A phenylalanine in a loop is the most distinctive residue of this site on an SH3 domain-containing protein from Pseudonocardiaceae. The site also includes a second loop made largely of small residues and parts of neighboring strands. The binder is a 113-residue nanobody, numbered sequentially along its chain rather than by an antibody convention. Every structure and outcome here is a computed prediction, untested by experiment.

Target sequence: MESSRIFAALGTVAAVLTWVNPPVAVAEPAGKEVPAAAACRQHAHSAKDPFNNGYPSKGSVPVRSAGPYADCRIDGYIDDSTRLHYHCYTTNDHGNTWTWVRVVGENIAGWVWDNNLKGNGSAVRC

Starting nanobody: DVQLVESGGGLVQPGGSLRLSCAASESILIDYNVAWYRQGPGEQRELVAVITYGGGTLYADSVKGRFTISRDNAKNMVYLLMSNLRPEDTAVYYCNRVKGTPWGQGTQVTVSS

Structure prediction before any mutation:
């Protein structure tokens, strides 16, 4: 309910960046083989990697705090000008690697698929 | 996919030094974080050192203070200078972009008296 209205309410931001709602531009690996109950589950993470000069490699990249899966809710979008601290990476049940990032100077953190991160995400396993 | 080719391995005595080289098949290393890994006999491949596209470095605890990773973007090269080598450093060494594929053939380093 609230997430669908928030999706529509992004019109102000979507009107600026893409004039299209940002979620359309970015690919993530499908979570087809993971059951819905297991698909969105948290992985352990910590600030092991000191690299704080990371960036998304694309113009609109989902951040998902609930788990390293495309089925997890999107908590926000970041773009290729957003400076990130890469904390560590994990491998999900599909064999895809995701990095826990924190936006430098903002209270936004979560998992991002490594192929959407410059440098292919963190080198440090969580 | 960027192909990386390792070279510079060999036989060295304990306490010796060796410099490994990592050459990219394409001239786009400047955008990648590159890492050296190693795999001993019967072991899993493990991270040794990372150099980021911005020049930051990270080392495994077992090699910190003995190994130095560096990059030369103009030559499209990454290096691993290994000093004070120990028998436990014996392994096949690989370079790759962080979490990249495919893996190269690696270069053998053997530390033995």
């Amino acid at each position: 309910m609230e997430s669908s209205r928030i999706f529509a309410a992004l019109g102000t931001v979507a009107a600026v960046l893409t004039w299209v709602n940002p979620p359309v531009a970015v690919a993530e690996p499908a979570g087809k083989e993971v059951p819905a109950a297991a698909a969105c589950r948290q992985h352990a993470h910590s600030a092991k990697d000191p690299f704080n000069n990371g960036y998304p490699s694309k113009g609109s990249v989902p951040v998902r705090s609930a788990g390293p899966y495309a089925d997890c809710r999107i908590d926000g979008y970041i773009d290729d000008s957003t400076r990130l601290h890469y904390h560590c990476y994990t491998t999900n049940d599909h064999g895809n690697t995701w990095t826990w990032v924190r936006v430098v100077g903002e209270n936004i953190a979560g998992w991002v698929w490594d192929n959407n991160l410059k440098g292919n995400g963190s080198a440090v396993r969580c | 996919d960027v192909q990386l080719v390792e070279s510079g391995g060999g036989l060295v005595q304990p306490g010796g030094s060796l410099r490994l080289s990592c050459a990219a098949s394409e001239s786009i290393l400047i955008d990648y974080n590159v890492a050296w890994y190693r795999q001993g006999p019967g072991e899993q491949r493990e991270l040794v050192a990372v150099i980021t596209y911005g020049g930051g470095t990270l080392y495994a605890d077992s090699v910190k203070g003995r190994f130095t990773i560096s990059r030369d973007n103009a030559k499209n090269m990454v290096y691993l200078l290994m000093s004070n080598l120990r028998p436990e450093d014996t392994a096949v060494y690989y370079c790759n972009r962080v979490k990249g594929t495919p893996w190269g053939q690696g270069t053998q380093v053997t530390v033995s008296s």

At the outset, the nanobody's CDR1 meets target G119, its CDR2 reaches target F51 and nearby residues, and its CDR3 lies by target D114 and N120. Each mutant is made from the running best, initially this design, and compared with it.

## Mutant 1: N33→D

Binder N33, in CDR1, rests against target G119. Changing it to aspartate is predicted to destabilize the complex, and the mutant has no reliable pose. A negative charge that donates no hydrogen bond may be a poor neighbor for the backbone carbonyls of this target loop.

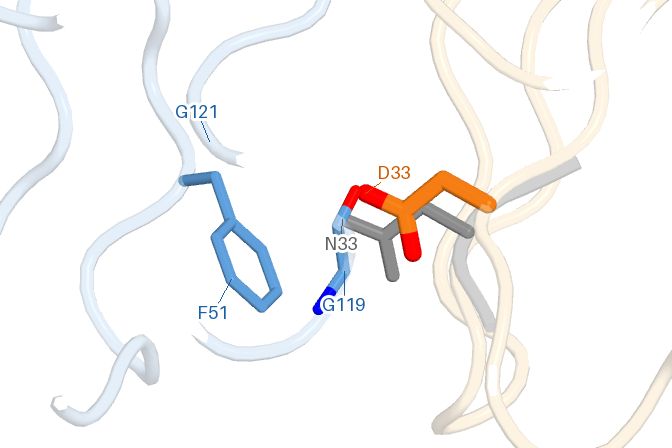
N33→D near target F51, G119 and G121, with the old side chain in gray, the new one in orange and target residues in blue. The close-ups each come from a single predicted structure, whose polar contacts are dashed; some don't hold up in repeat predictions, and the text doesn't count them.

## Mutant 2: K99→T

Threonine replaces binder K99, a CDR3 residue that lies along target Y89, T97 and D114, forms a salt bridge with D114, and hydrogen-bonds to the backbone of target N120 and S122. The substitution is expected to hurt. The binding mode becomes uncertain, plausibly because threonine has neither lysine's reach nor its charge.

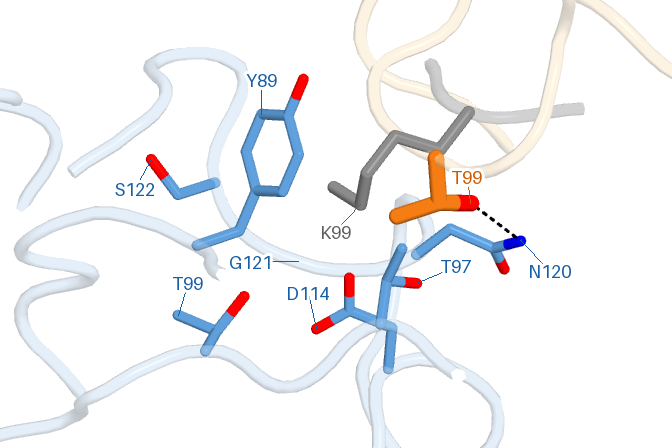
K99→T with target Y89, T97, D114, N120 and S122.

## Mutant 3: L58→V

In CDR2, binder L58 touches target V124. Shortening it to valine leaves predicted binding about the same, and the starting design remains the running best. The valine meets target P50 instead. Binder N33 gains hydrogen bonds to the backbone of target G119 and G121, while binder V98 loses its backbone bond to target N120, so gains and losses may cancel.

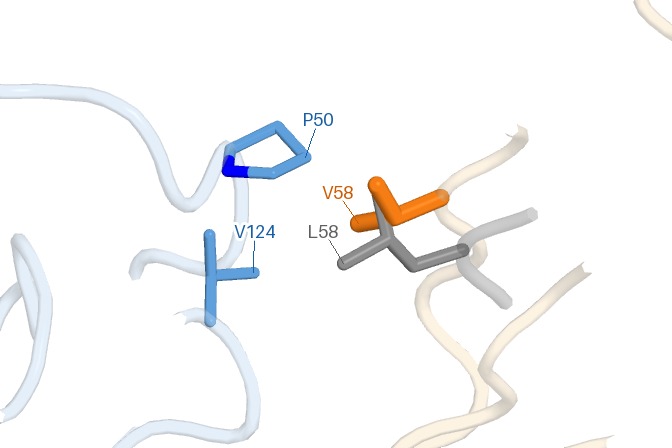
L58→V beside target P50 and V124.

## Mutant 4: N33→D and Y53→D

Aspartates replace binder N33, next to target G119, and binder Y53, which contacts target F51, K118 and G119 and hydrogen-bonds to the backbone of target N53. The pair is predicted to diminish binding, and no dependable pose emerges. N33→D is unfavorable by itself, so the share owed to Y53→D is unknown.

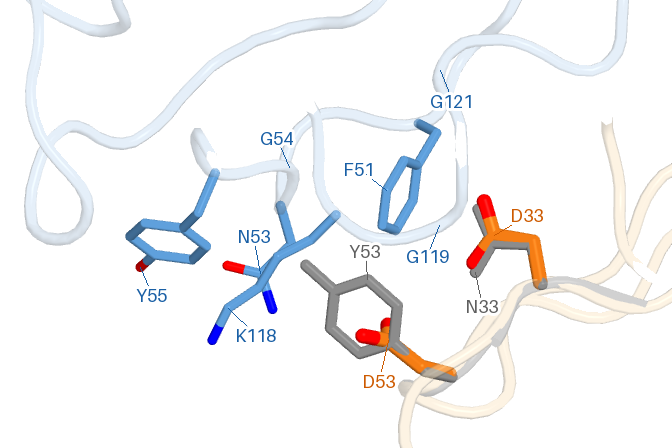
Y53→D and N33→D, laid onto the earlier design's pose, near target F51, N53, K118 and G119.

## Mutant 5: R97→G

Binder R97, in CDR3, has no persistent contact with the target. Replacing it with glycine is predicted to destabilize the complex, leaving the nanobody's placement unclear. Contacts do not explain this, although glycine might loosen the loop that presents binder V98 and K99.

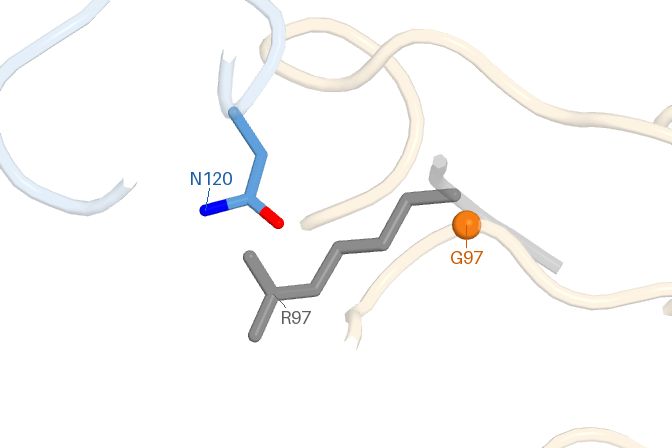
R97→G near target N120.

## Mutant 6: V50→S and L58→F

This mutant alters CDR2 at V50, which sits against target A123, and at L58, which meets target V124. Together the substitutions are expected to hurt, and the complex cannot be modelled with confidence. Serine may weaken a small nonpolar contact, or phenylalanine may crowd its neighbors, but the effects are not separated.

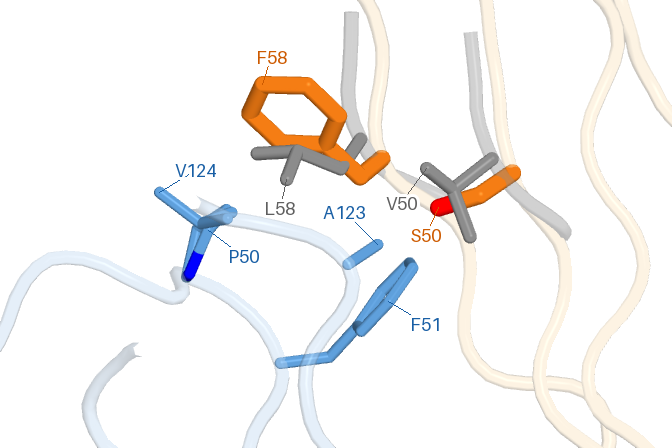
V50→S and L58→F with target P50, F51, A123 and V124.

## Mutant 7: K99→N

Asparagine takes the place of binder K99, the salt-bridge partner of target D114 and a hydrogen-bond donor to the backbone of target N120 and S122. The change is predicted to diminish binding, with no well-defined pose. Taken with the threonine mutant, this suggests that polarity alone cannot replace a long, positively charged side chain.

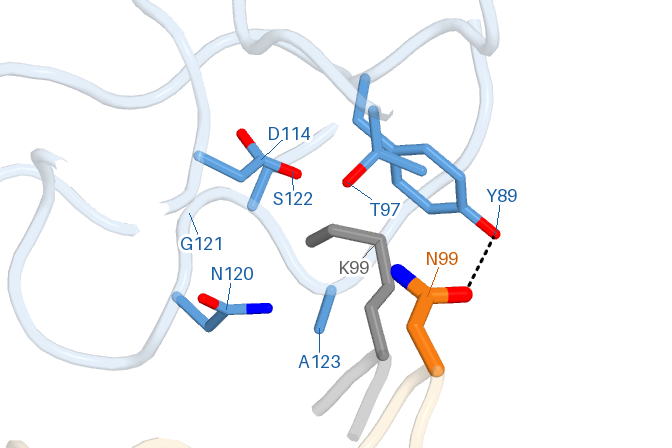
K99→N with target Y89, T97, D114, N120 and S122.

## Mutant 8: Y53→I

Binder Y53 spans target F51, K118 and G119 and hydrogen-bonds to the backbone of target N53. Isoleucine here is predicted to destabilize the complex. No trustworthy pose remains, perhaps because a shorter, branched side chain cannot bridge the target loops as the tyrosine ring does.

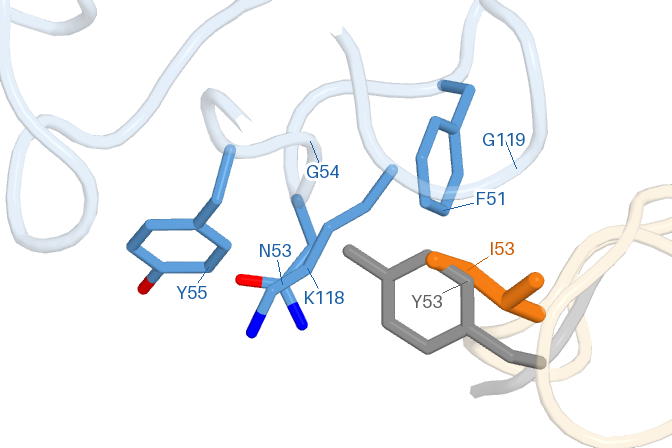
Y53→I among target F51, N53, K118 and G119.

## Mutant 9: V50→F and Y53→L

Phenylalanine replaces binder V50, beside target A123, and leucine replaces binder Y53, between target F51 and K118. The combination is expected to hurt, and the docking is again uncertain. This fits a preference for a ring at binder position 53, though extra bulk at 50 could also be responsible.

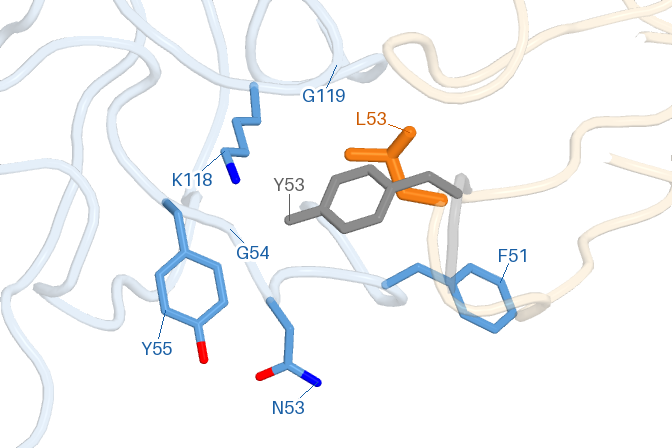
Y53→L among target F51, N53, K118 and G119.

## Mutant 10: T52→Y and G100→P

Binder T52, in CDR2, touches only target F51, while binder G100, in CDR3, has no lasting target contact. With tyrosine and proline in their places, the mutant is predicted to boost binding greatly and becomes the running best.

The tyrosine contacts target F51, Y86, S122 and A123 and hydrogen-bonds to target D49 and the backbone of A123. The proline makes no steady contact. Binder N33 gains hydrogen bonds to the backbone of target G119 and G121, while binder Y53 loses its contact with target F51 and its bond to target N53. Tyrosine's reach and hydroxyl offer a likely explanation, but an effect of proline on loop shape cannot be excluded.

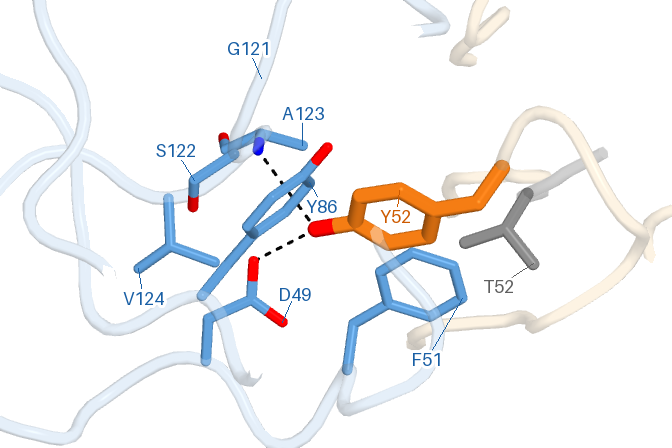
T52→Y with target D49, F51, Y86, S122 and A123.

## Mutant 11: N33→H

Binder N33 now lies against target G119 and hydrogen-bonds to the backbone of G119 and G121. Histidine at this position is predicted to stabilize the complex and is carried forward.

It keeps the bond to target G121, though not that to G119, and its ring touches target F51, G119 and A123. Binder Y53 regains target F51, and binder Y52 settles against target D49 while leaving Y86 and A123. Histidine probably suits this spot because it combines a hydrogen-bond donor with a flat surface for packing.

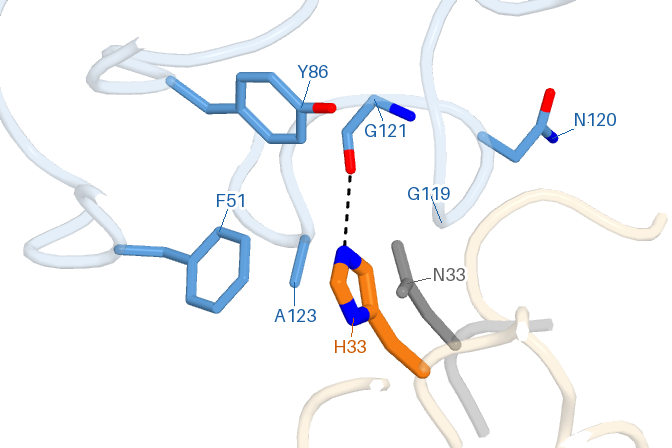
N33→H with target F51, G119, G121 and A123.

## Mutant 12: G54→N and P100→G

Neither binder G54, in CDR2, nor binder P100 contacts the target consistently. Introducing asparagine at 54 and restoring glycine at 100 is predicted to stabilize the complex substantially, making this mutant the running best.

The asparagine leans on target F51 and hydrogen-bonds to the backbone of target N53. The glycine stays out of steady contact, and binder H33 loses touch with target A123. The new contacts plausibly contribute, although the substitutions are not tested apart. Proline at 100 is evidently dispensable in this background.

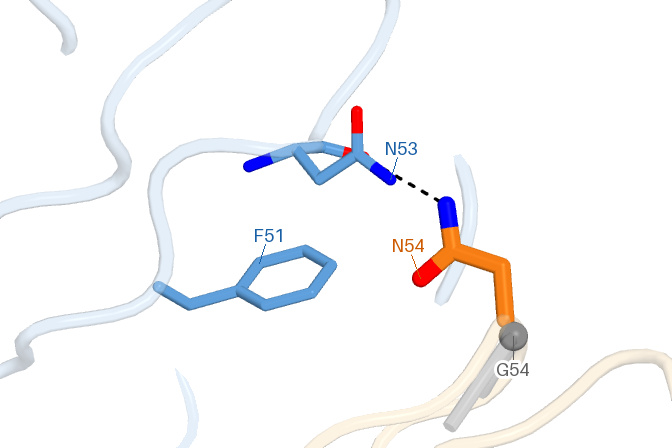
G54→N beside target F51 and N53.

## Mutant 13: H33→L

Leucine replaces binder H33, which contacts target F51 and G119 and hydrogen-bonds to the backbone of G121. The substitution is predicted to diminish binding sharply. Leucine retains only the G119 contact. Binder Y52 also stops packing against target D49, and binder N54 loses its bond to target N53, suggesting that the polar ring helps seat the neighboring CDR2.

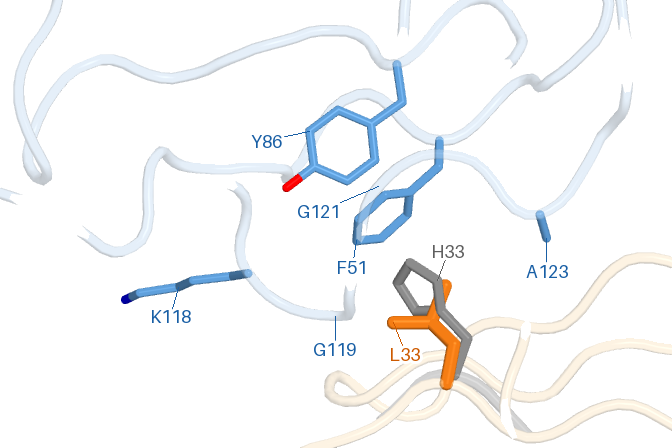
H33→L with target F51, G119, G121 and A123.

## Mutant 14: Y52→H and N54→I

Binder Y52 contacts target D49 and F51 and hydrogen-bonds to D49, while binder N54 touches F51 and bonds to the backbone of target N53. Changing them to histidine and isoleucine is expected to hurt considerably.

Both still reach target F51, and binder H33 regains target A123. The new histidine keeps the hydrogen bond to D49 but no longer packs against it, and isoleucine cannot supply the bond to N53. Either loss could matter, and touching F51 appears insufficient by itself.

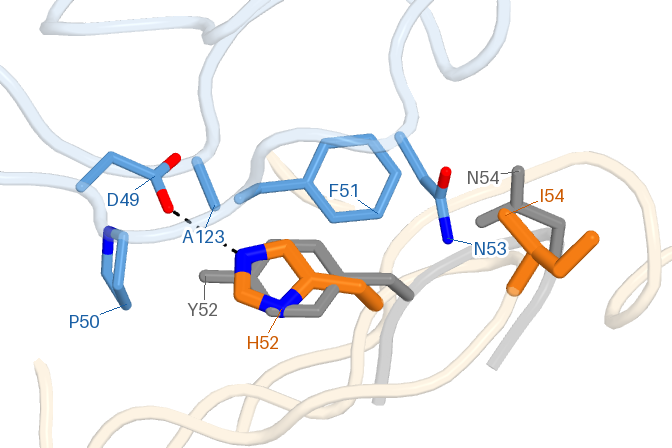
Y52→H and N54→I with target D49, P50, F51 and N53.

## Mutant 15: L58→V

In the running best, binder L58 rests on target P50. Valine is tried here again and is predicted to destabilize the complex. It only grazes P50, so leucine's extra length seems to count in this arrangement. A substitution that is neutral in one background need not be neutral in another.

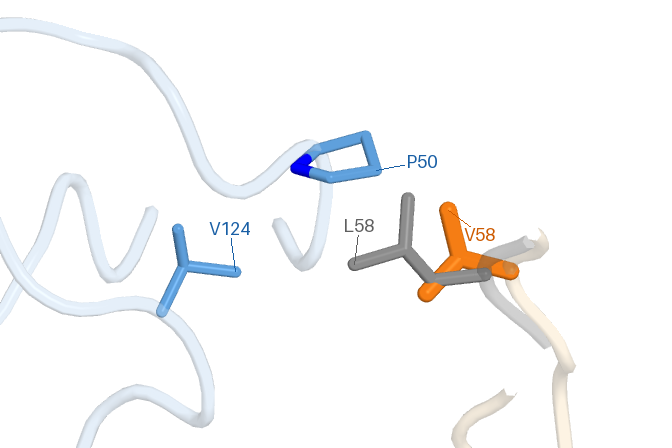
L58→V near target P50 and V124.

## Mutant 16: N54→H and L58→M

Histidine replaces binder N54, which meets target F51 and the backbone of target N53, and methionine replaces binder L58, next to target P50. The mutant is predicted to diminish binding. Methionine reaches both P50 and V124 on the target, but histidine merely brushes N53, without the hydrogen bond or the F51 contact. The losses at 54 are the likelier cause, though neither change is isolated.

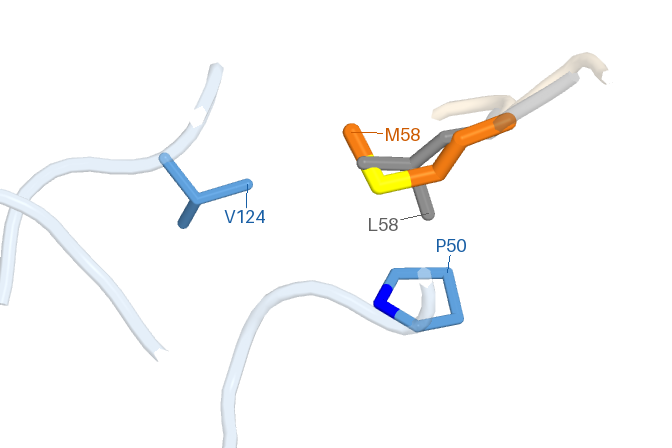
L58→M beside target P50 and V124.

## Mutant 17: H33→L and L58→M

Binder H33, which engages target F51, G119 and G121, becomes leucine, and binder L58, on target P50, becomes methionine. A large destabilization of the complex is predicted. Methionine again adds target V124, but the losses seen with H33→L alone recur at binder positions 33, 52 and 54. The added nonpolar contact apparently cannot compensate.

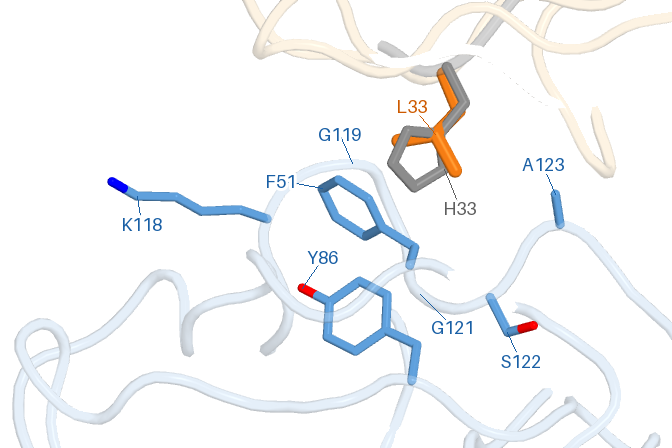
H33→L with target F51, G119, G121 and A123.

## Mutant 18: Y52→W

Tryptophan replaces binder Y52, which lies against target D49 and F51 and hydrogen-bonds to D49. This is expected to hurt badly. The larger ring contacts target P50 and F51 but gives up D49 altogether. Since the histidine of mutant 14 keeps the hydrogen bond in a design that also fares poorly, tyrosine may be favored for its shape as well as its hydroxyl.

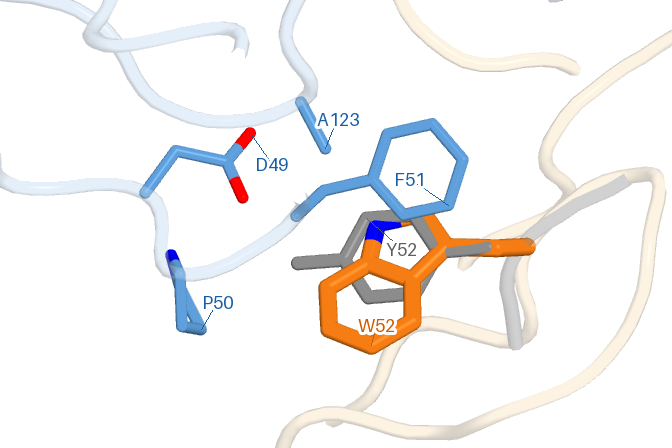
Y52→W with target D49, P50 and F51.

## What the target wants

Mutant 12 is the overall best. It differs from the start by N33→H, T52→Y and G54→N, has a confidently modelled interface, and is predicted to bind far better.

Final nanobody: DVQLVESGGGLVQPGGSLRLSCAASESILIDYHVAWYRQGPGEQRELVAVIYYNGGTLYADSVKGRFTISRDNAKNMVYLLMSNLRPEDTAVYYCNRVKGTPWGQGTQVTVSS

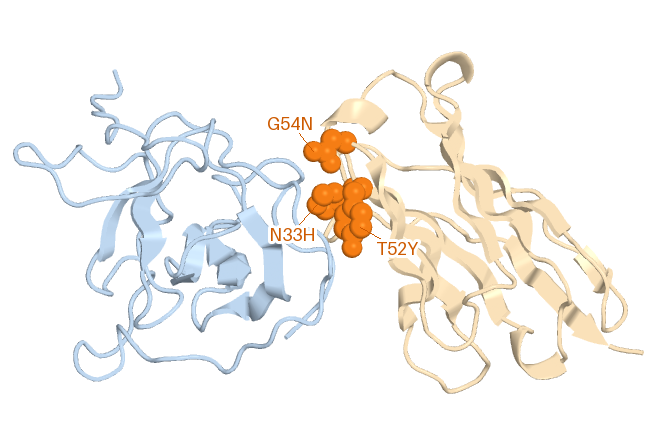
The final complex, with the target in pale blue, the binder in pale orange and side chains that differ from the start as orange spheres.

The predictions favor surrounding target F51 with side chains that offer both packing surface and polar groups. Binder H33 also bonds to the backbone of target G121, binder Y52 to target D49, and binder N54 to the backbone of target N53. The ring of binder Y53 bridges from F51 to target K118 and G119.

Binder position 99 favors a long, positively charged lysine that pairs with target D114 and reaches the backbone of N120 and S122. Modest nonpolar residues complete the interface, with binder V50 and V98 against target A123 and binder L58 against target P50. Binder R97 is best retained despite its lack of steady contact.

On the binder, the predictions disfavor aspartate or leucine at 33, tryptophan at 52, isoleucine at 53, valine at 58 in the final arrangement, and short neutral residues at 99. Other changes at 50 and 54 fare poorly too, but only in combinations. Overall, they argue against trading a well-placed hydrogen bond or salt bridge for nonpolar bulk.